Side-chain swaps in a nanobody against KHG/KDPG aldolase

The target was KHG/KDPG aldolase from Actinomycetes: MPPAPAPSPDPLLTALRRHRLVAILRTRTEAPLLDVIRVLADAGVRIVEVTVPTPGSTGAIRTAAAELGPEVLVGAGTVTRAEEVTRTAEAGGRFIVCPHTDPALIGAARAAGLGSLPGAYTPTEALTAWRCSASAVKIFPASQLGPRYVADLAAPLPDLPVVPTGGVEVCDIAPYREAGATAVAVSSPLIGDALAGGSLAELHRRARRYVHAAEGAPV

The starting nanobody, numbered sequentially rather than by an antibody scheme, was: QLQLVESGGGLVQPGGSLRLSCEASGFNVSDYSMYWYRQAPGKQRELVAFIIRGGIIDYADSVKGRFTISRDNAKNTVYLQMNSLRPEDTAIYYCVTRELTWDGNEDYWGKGTPVTVSS

This is the structural model for those sequences.
């Protein structure tokens, strides 16, 4: 039996630093969530978020966590209530993602043994989240801020791990990395129409491109 | 240890059929994701078809309806049945498997089997 690696102080942060990519599943309608998660994992995606309002999200998290863990971290996004943190933990999810900074939710995630990725728009929110022991800080919506904002934030806060989220496309990954982002989180440009019955082979091909770009490979 | 050996390629006329085989050793094809990729002269490798966890099968749009991936667990072999072949299907076809690990995927490629579709 190989020796266990030394315990990481935060598995989500470790995964973010290693893999640099979060895939976000969001839809308003019934969708083949588990199939999409399986294809993403097979393509090399290691961090997957399913938003709470997505129908069937908790069941998908439960099944995916049991089937794909520990290699793939699965968590809930758009978490805004403490019971959603509890529900995620009970399903076997490994982290929560919020659109906002709420110290009570960050604390609840920590108490439940989960990583957290709270959203922040300003330095005050970002530092607040970090001081509450968030795993990393989601810079959201990144479409309004861009890589220059990430670089400017990193100058006074060089140890703050950040994850730009919102409108991030494959071509944005290198600029965000160069600006100091720990990882990026991507939804529609990666997922395409796969949650609406689109081609899983095309999803796989897109995901491979994102994974390679996140690893620093030319696209 | 882990090896993939493709066979069944060759020269075929347009409209014809070929069946590629990929015999695996060192692992069971039933436990791994299995892929066919191809690379035409001067082009990048492209995914053609796969069987991945959960039994999910899909195909590139360019081959859907004409190609069928399958596996025979008793022979530890994966097949690509290629029907209605076209000149644009000319490529080297690779059998690939991928191991899911914490650090990322480890890809294992066969040596490839050439397919030429021409009159």
């Amino acid at each position: 039996m190989p020796p266990a690696p030394a315990p990481s102080p935060d598995p989500l942060l470790t995964a973010l630093r290693r893999h640099r990519l979060v895939a976000i599943l969001r839809t308003r309608t019934e969708a083949p969530l588990l199939d999409v998660i399986r294809v993403l994992a097979d393509a090399g995606v290691r961090i997957v978020e399913v938003t709470v309002p997505t129908p069937g999200s908790t069941g998908a998290i439960r099944t995916a966590a049991a089937e794909l863990g520990p290699e793939v971290l699965v968590g809930a996004g758009t978490v805004t209530r403490a019971e959603e943190v509890t529900r995620t933990a009970e399903a076997g999810g490994r982290f929560i993602v919020c659109p906002h900074t709420d110290p009570a939710l960050i604390g609840a995630a920590r108490a439940a043994g989960l990583g957290s990725l709270p959203g922040a728009y300003t330095p005050t929110e970002a530092l607040t989240a970090w001081r509450c022991s968030a795993s990393a800080v989601k810079i959201f919506p990144a479409s309004q801020l861009g890589p220059r904002y990430v670089a400017d934030l990193a100058a006074p806060l060089p140890d703050l791990p950040v994850v730009p989220t919102g409108g991030v496309e494959v071509c944005d990954i290198a600029p965000y990395r160069e600006a100091g982002a720990t990882a990026v989180a991507v939804s529609s440009p990666l997922i395409g129409d796969a949650l609406a019955g689109g081609s899983l082979a095309e999803l796989h091909r897109r995901a491979r491109r994102y994974v390679h770009a996140a690893e620093g490979a030319p696209v | 240890q882990l090896q993939l050996v493709e066979s069944g390629g060759g020269l075929v006329q347009p409209g014809g059929s070929l069946r590629l085989s990929c015999e695996a050793s060192g692992f069971n094809v039933s436990d791994y994701s299995m892929y066919w990729y191809r690379q035409a002269p001067g082009k990048q490798r492209e995914l053609v078809a796969f069987i991945i966890r959960g039994g999910i099968i899909d195909y590139a749009d360019s081959v859907k309806g004409r190609f069928t991936i399958s596996r025979d667990n008793a022979k530890n072999t994966v097949y690509l049945q290629m029907n209605s072949l076209r000149p644009e299907d000319t490529a080297i076809y690779y059998c690939v498997t991928r191991e899911l690990t914490w650090d990322g995927n480890e890809d294992y490629w066969g040596k490839g089997t050439p397919v030429t579709v021409s009159s």

All structures and binding effects described here were computed, and none was measured.

The first mutant changed Ile56 to Gln in the binder's CDR2, and introducing this swap was predicted to lower binding. Ile56 had rested against Asp35 and Arg38 on a target helix. Glutamine might seem a natural partner for charged residues, but their side chains also contain carbon that a nonpolar neighbor can cover. The mutant had no reliable modelled pose, so loss of that packing was only a possible cause. The starting design remained the baseline.

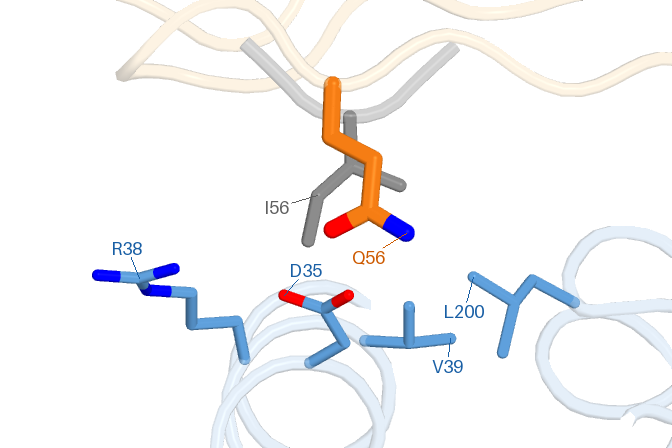
Ile56 to Gln laid onto the earlier pose, with the old side chain in gray, the new one in orange, and target Asp35, Arg38, Val39 and Leu200 in blue. Throughout, dashed lines are the polar contacts of just the one model drawn; some don't hold up in repeat predictions, and the text doesn't count them.

For Arg98 to Asp in CDR3, predicted binding was lower, and the swap was dropped. Arg98 had sat near the target's Arg208, so reversing its charge might have turned repulsion into attraction. Yet the mutant could not be placed on the target with confidence, suggesting that this one charge pair was a poor guide to the arginine's role.

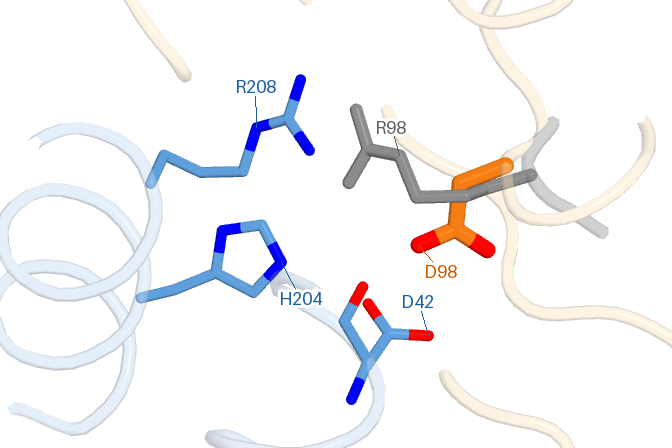
Arg98 to Asp laid onto the earlier pose, beside target Asp42, His204 and Arg208.

Next came Asp58 to Asn in CDR2, whose computed binding was weaker than the baseline's. Asp58 had lain against target Leu200 and Ala201 and hydrogen-bonded to their backbone. Backbone NH groups at the start of a helix often favor a negative side chain, which may be why the similarly shaped but neutral asparagine fell short. No dependable pose was available to confirm this.

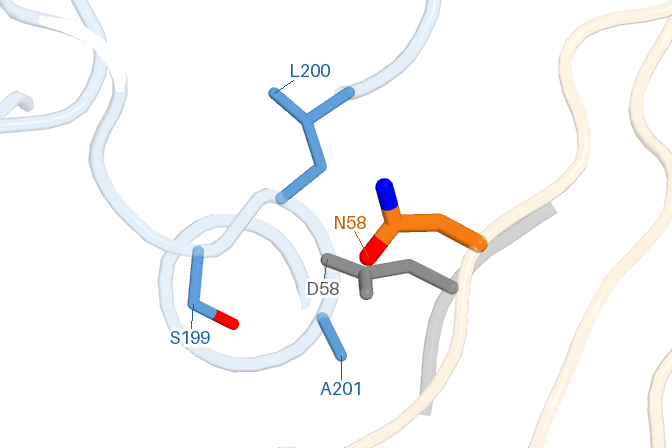
Asp58 to Asn, with target Ser199, Leu200 and Ala201.

Put simply, swapping Ile52 to Arg in CDR2 made the binder stick less tightly in the prediction. Ile52 had packed against the target's Val39 and Asp42. The mutant's placement was uncertain, but a long, charged side chain plausibly fitted poorly where a compact, nonpolar one had been.

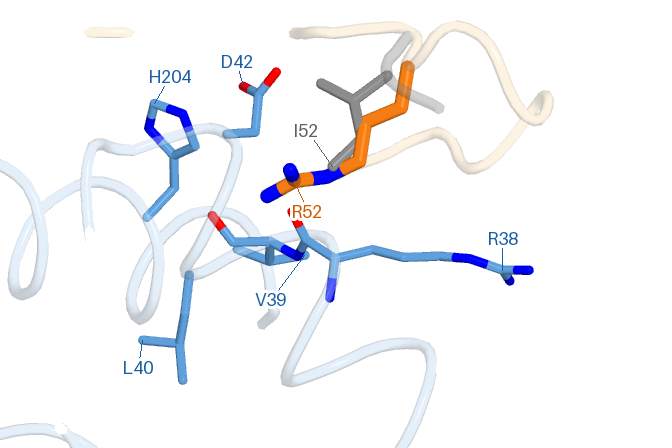
Ile52 to Arg laid onto the earlier pose, among target Arg38, Val39, Leu40, Asp42 and His204.

With Ile56 to Trp engineered into the binder, the target was expected to find it a looser partner. Tryptophan offered more surface than isoleucine for covering target Asp35 and Arg38, but no convincing complex emerged. Together with the glutamine result, this suggested that size and shape mattered here as well as nonpolar character.

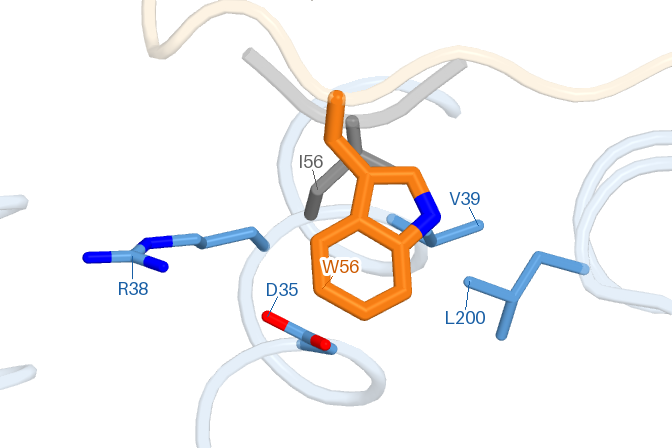
Ile56 to Trp laid onto the earlier pose, near target Asp35, Arg38, Val39 and Leu200.

Introducing Asp58 to Lys lowered predicted binding and left the binder without a trustworthy pose. Lysine's positive tip cannot accept hydrogen bonds, so it probably could not replace aspartate at the backbone of target Leu200 and Ala201. The starting design was still the baseline.

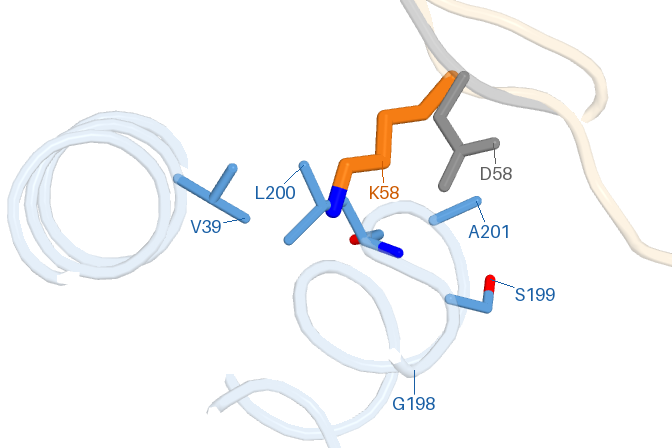
Asp58 to Lys laid onto the earlier pose, near target Ser199, Leu200 and Ala201.

For Gly54 to Ser in CDR2, predicted binding was far higher. Glycine had only grazed the target's Arg38, whereas serine packed against it. Elsewhere, binder Asn105 lost its hydrogen bond to the backbone of target Asp42. The small side chain may have filled a gap while making the loop less flexible. This mutant became the baseline.

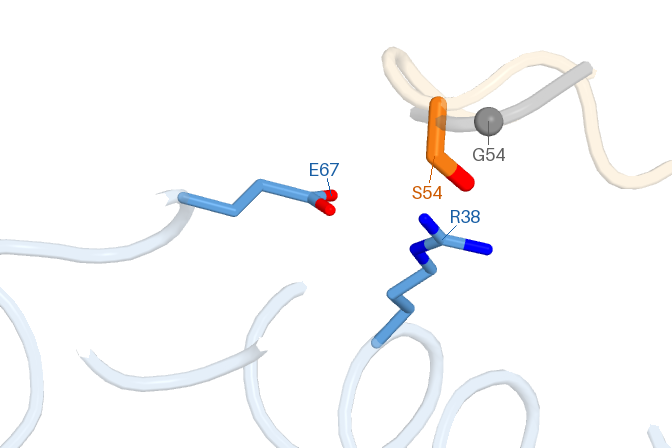
Gly54 to Ser, with target Arg38 and Glu67.

The next mutant assessed was Arg98 to Tyr, and its modelled binding was far weaker than that of the new baseline. There, Arg98 had packed against target Arg208 despite their like charges. Tyrosine gave no reliable pose. Since both a negative and an aromatic replacement had fared worse, arginine seemed to supply something that outweighed the repulsion, and it was kept.

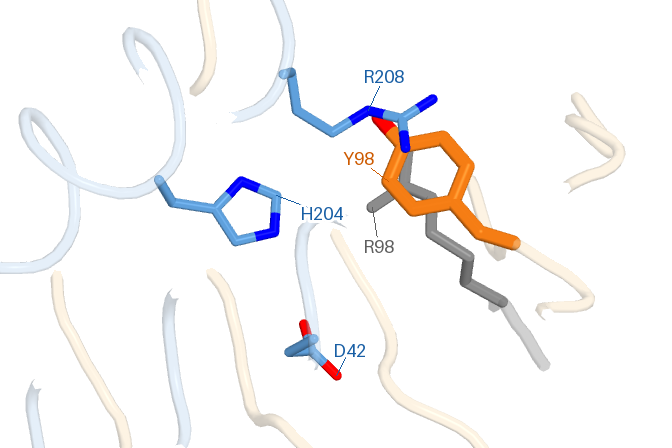
Arg98 to Tyr, with target Asp42, His204 and Arg208.

Pairing Asp58 to Asn with Gly104 to Gln in CDR3 was predicted to make the binder stick far less tightly. Asp58 had bonded to the backbone of target Leu200 and Ala201, while Gly104 had scarcely reached target Arg46. The new contacts could not be established. Asn58 had already been unfavorable alone, though on an earlier baseline, so the share due to Gln104 remained unknown. Neither swap was retained.

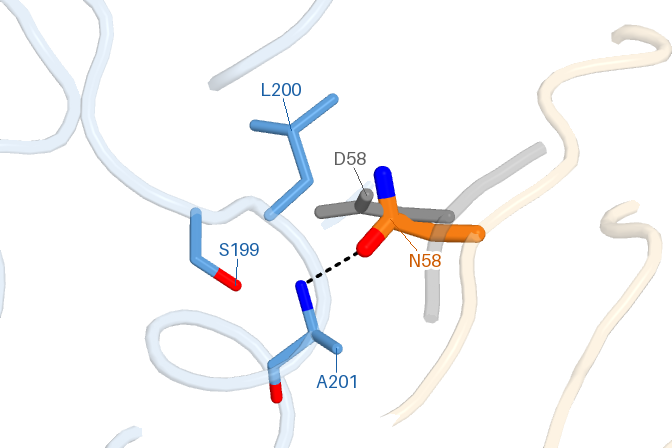
Asp58 to Asn in the double mutant, with target Ser199, Leu200 and Ala201.

When Asp58 to Ile and Tyr59 to Phe were built into CDR2 together, the binder was modelled as a looser partner. Ile58 still lay against target Leu200 and Ala201 but made no hydrogen bonds to their backbone. Tyr59 had brushed target Ser199 and Ala201, and Phe59 brushed only the latter. Binder Phe50 also lost its packing with target Leu200 and Ala201, and binder Ile56 with target Val39, although binder Trp102 gained contact with target Glu71. The missing hydrogen bonds were a plausible cause, but the two swaps were not tested separately. Both were discarded.

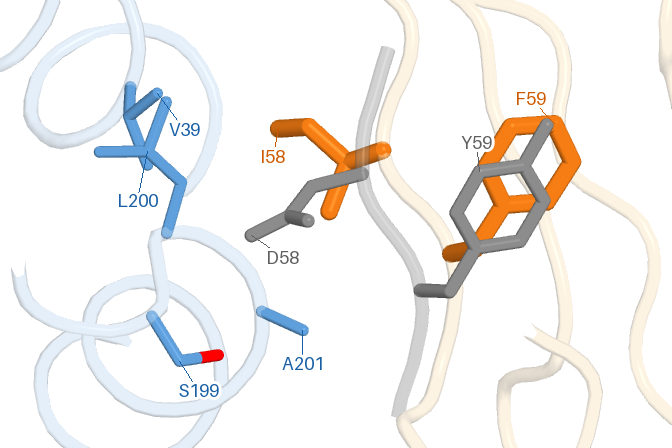
Asp58 to Ile and Tyr59 to Phe, with target Val39, Ser199, Leu200 and Ala201.

Introducing Gly104 to Ser raised predicted binding greatly. The local contact did not explain this, because serine, like glycine, hardly met the target's Arg46. Nearby, however, binder Trp102 gained packing against target His19, Arg46 and Glu71, while binder Ile56 lost contact with target Val39. Serine allows fewer backbone shapes than glycine and may have steadied CDR3 in one that seated the tryptophan better, a reminder to look beyond the swapped residue. The baseline now carried Ser54 and Ser104.

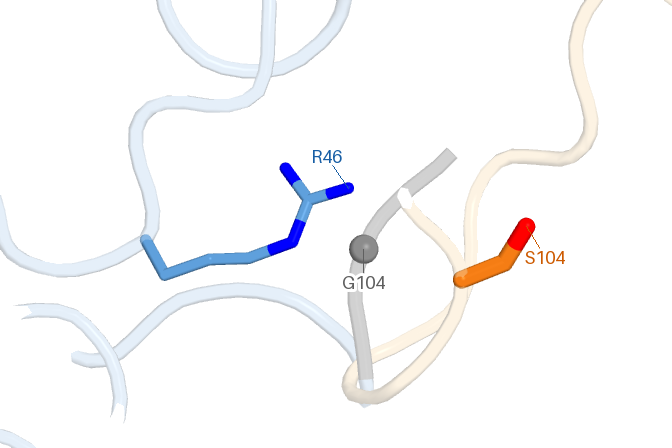
Gly104 to Ser, with target Arg46.

For Leu100 to Asn together with Thr101 to Ser, both in CDR3, computed binding was higher. Leu100 had simply rested on target Asp42. Asn100 kept that contact and added hydrogen bonds to the target's Arg46 and to the backbone of its Ala41 and Asp42. Ser101 preserved the bond that Thr101 had made through its own backbone to target Arg46. Binder Trp102 gained packing with target Val72, while binder Leu47 lost its packing with target His204 and binder Arg98 lost a hydrogen bond to the backbone of target Asp42.

An amide can both donate and accept hydrogen bonds, so asparagine probably suited this polar patch better than leucine. Still, neither swap was tried alone, and the gain belonged to the pair. Both joined the baseline.

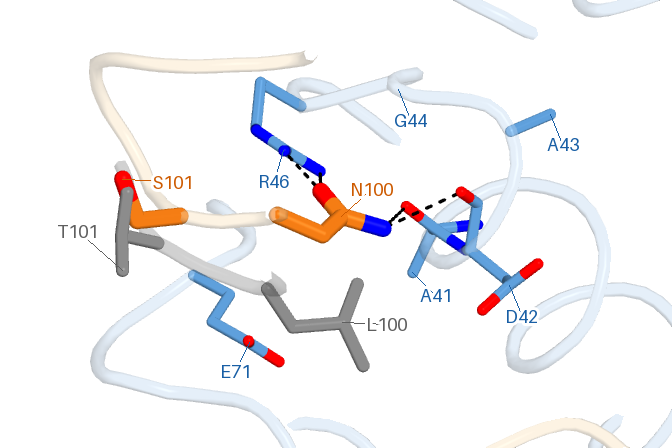
Leu100 to Asn and Thr101 to Ser, with target Ala41, Asp42, Arg46 and Glu71.

It was then the turn of Ile56 to Asn, whose predicted binding was weaker than the baseline's. Asparagine formed a hydrogen bond to target Asp35 but gave up isoleucine's packing against that residue and Arg38. Binder Arg98 also regained its bond to the backbone of target Asp42. New hydrogen bonds must repay the cost of displacing water, and these apparently did not make up for the lost packing. Ile56 stayed.

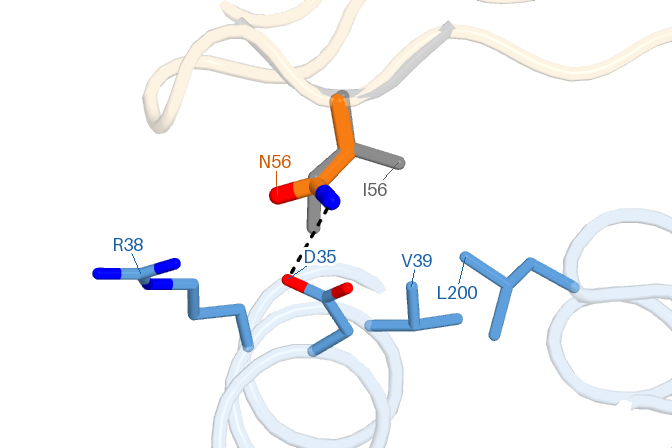
Ile56 to Asn, with target Asp35, Arg38, Val39 and Leu200.

Put simply, Tyr35 to Asn in the binder's CDR1 was predicted to make it stick much less tightly. Tyrosine had hydrogen-bonded to target Asp42 and leaned on target His204, and the shorter asparagine barely reached either. In CDR3, Asn100 lost its bond to target Ala41, while Trp102 lost packing and Ser104 a backbone hydrogen bond with target Arg46. New contacts from binder Leu47, Phe50 and Arg98 did not compensate. Tyrosine's reach seemed to support the wider interface, and the swap was rejected.

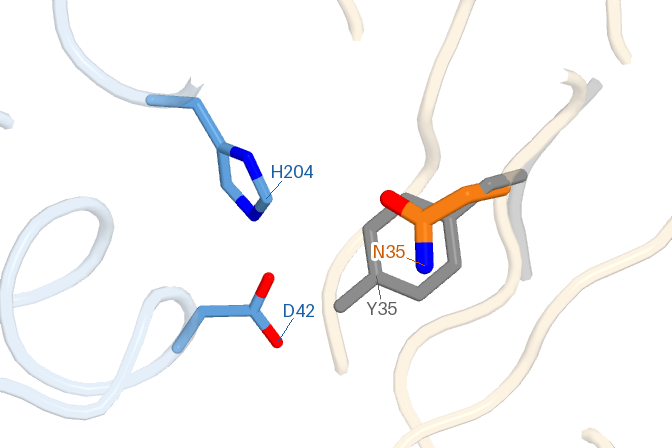
Tyr35 to Asn, with target Asp42 and His204.

With Ser33 to Tyr in CDR1 and Asn100 to Pro in CDR3, the target was expected to find the binder a far looser partner. Both original residues had hydrogen-bonded to target Asp42. Tyrosine may have crowded that site, while proline lacked asparagine's side-chain amide and would have constrained the loop. With two swaps and no credible pose, the cause could not be narrowed down. The baseline was unchanged.

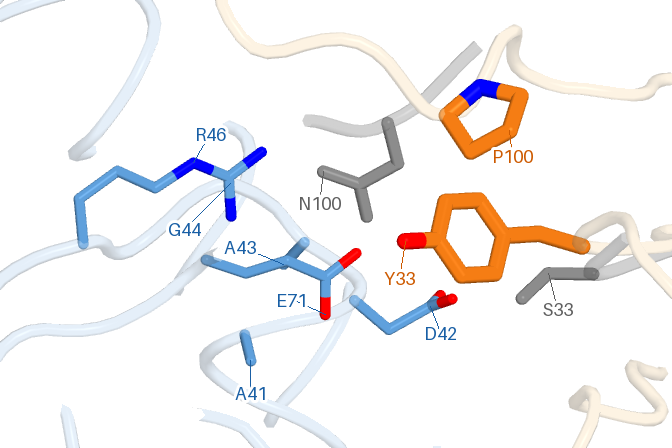
Ser33 to Tyr and Asn100 to Pro laid onto the earlier pose, near target Ala41, Asp42, Arg46 and Glu71.

Introducing Tyr35 to Pro along with Asp107 to Lys in CDR3 sharply lowered predicted binding, and the complex could not be modelled confidently. Proline was unlikely to span target Asp42 and His204 as tyrosine had. Lysine put a positive charge where Asp107 had formed a salt bridge with target Arg208. Either swap could have been costly, and neither was carried forward.

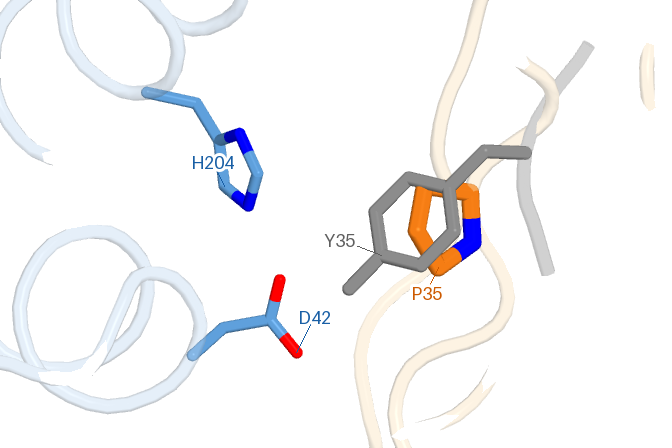
Tyr35 to Pro, with target Asp42 and His204.

For Ser33 to Lys combined with Asn100 to Ser, computed binding was far lower. Lysine might have paired with target Asp42, but it was perhaps too long for the place where Ser33 had bonded. Serine at binder position 100 may have been too short to link target Ala41, Asp42 and Arg46 as asparagine had. The pose was too uncertain to test either idea, and both swaps were set aside.

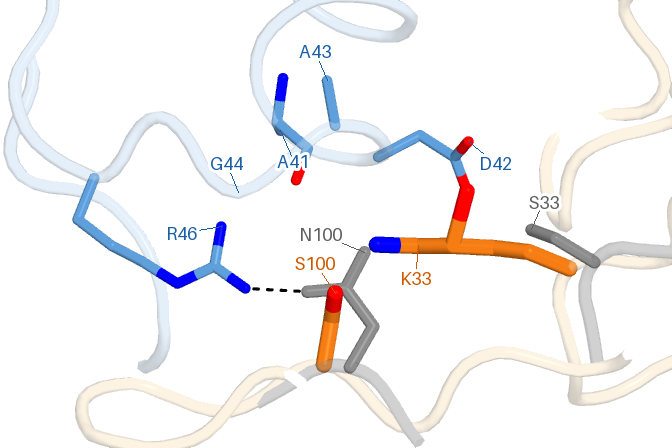
Ser33 to Lys and Asn100 to Ser, with target Ala41, Asp42, Ala43, Gly44 and Arg46.

The best design overall carried Gly54 to Ser, Leu100 to Asn, Thr101 to Ser and Gly104 to Ser. Its interface was modelled with confidence, and its predicted binding was far better than that of the starting nanobody.

Its sequence was: QLQLVESGGGLVQPGGSLRLSCEASGFNVSDYSMYWYRQAPGKQRELVAFIIRSGIIDYADSVKGRFTISRDNAKNTVYLQMNSLRPEDTAIYYCVTRENSWDSNEDYWGKGTPVTVSS

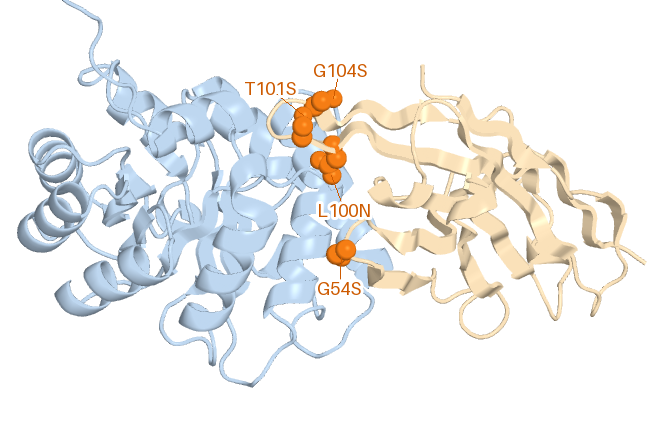
The whole final complex, with the target in pale blue, the binder in pale orange and the side chains that differ from the start as orange spheres.

Taken together, the predictions favored a binder that surrounded the target's Asp42 with polar partners of suitable length. These were a small Ser33, a Tyr35 that also reached target His204, an Arg98 that formed a salt bridge with target Asp42 in the final model, and an Asn100, introduced with Ser101, that also bonded to target Ala41 and Arg46. In CDR2, they favored branched, nonpolar Ile52 and Ile56 and a small Ser54 along the helix bearing target Arg38, with a negative Asp58 at the backbone of target Leu200 and Ala201. In CDR3, they favored Ser104 over glycine, with Trp102 settled among target residues including His19, Arg46 and Glu71. Binder Phe50 added aromatic packing, and binder Asp103 and Asp107 paired with target Arg18 and Arg208 respectively, although these three and Trp102 were never varied alone.

The predictions argued against replacing the fitted isoleucines with bulky or polar side chains, shortening Tyr35, removing the carboxylate of Asp58, or altering Ser33 and Asn100 together. They also argued against replacing Arg98 merely because a like charge lay nearby. What they favored was modest change in the loops that added packing or hydrogen bonds while leaving these anchors in place.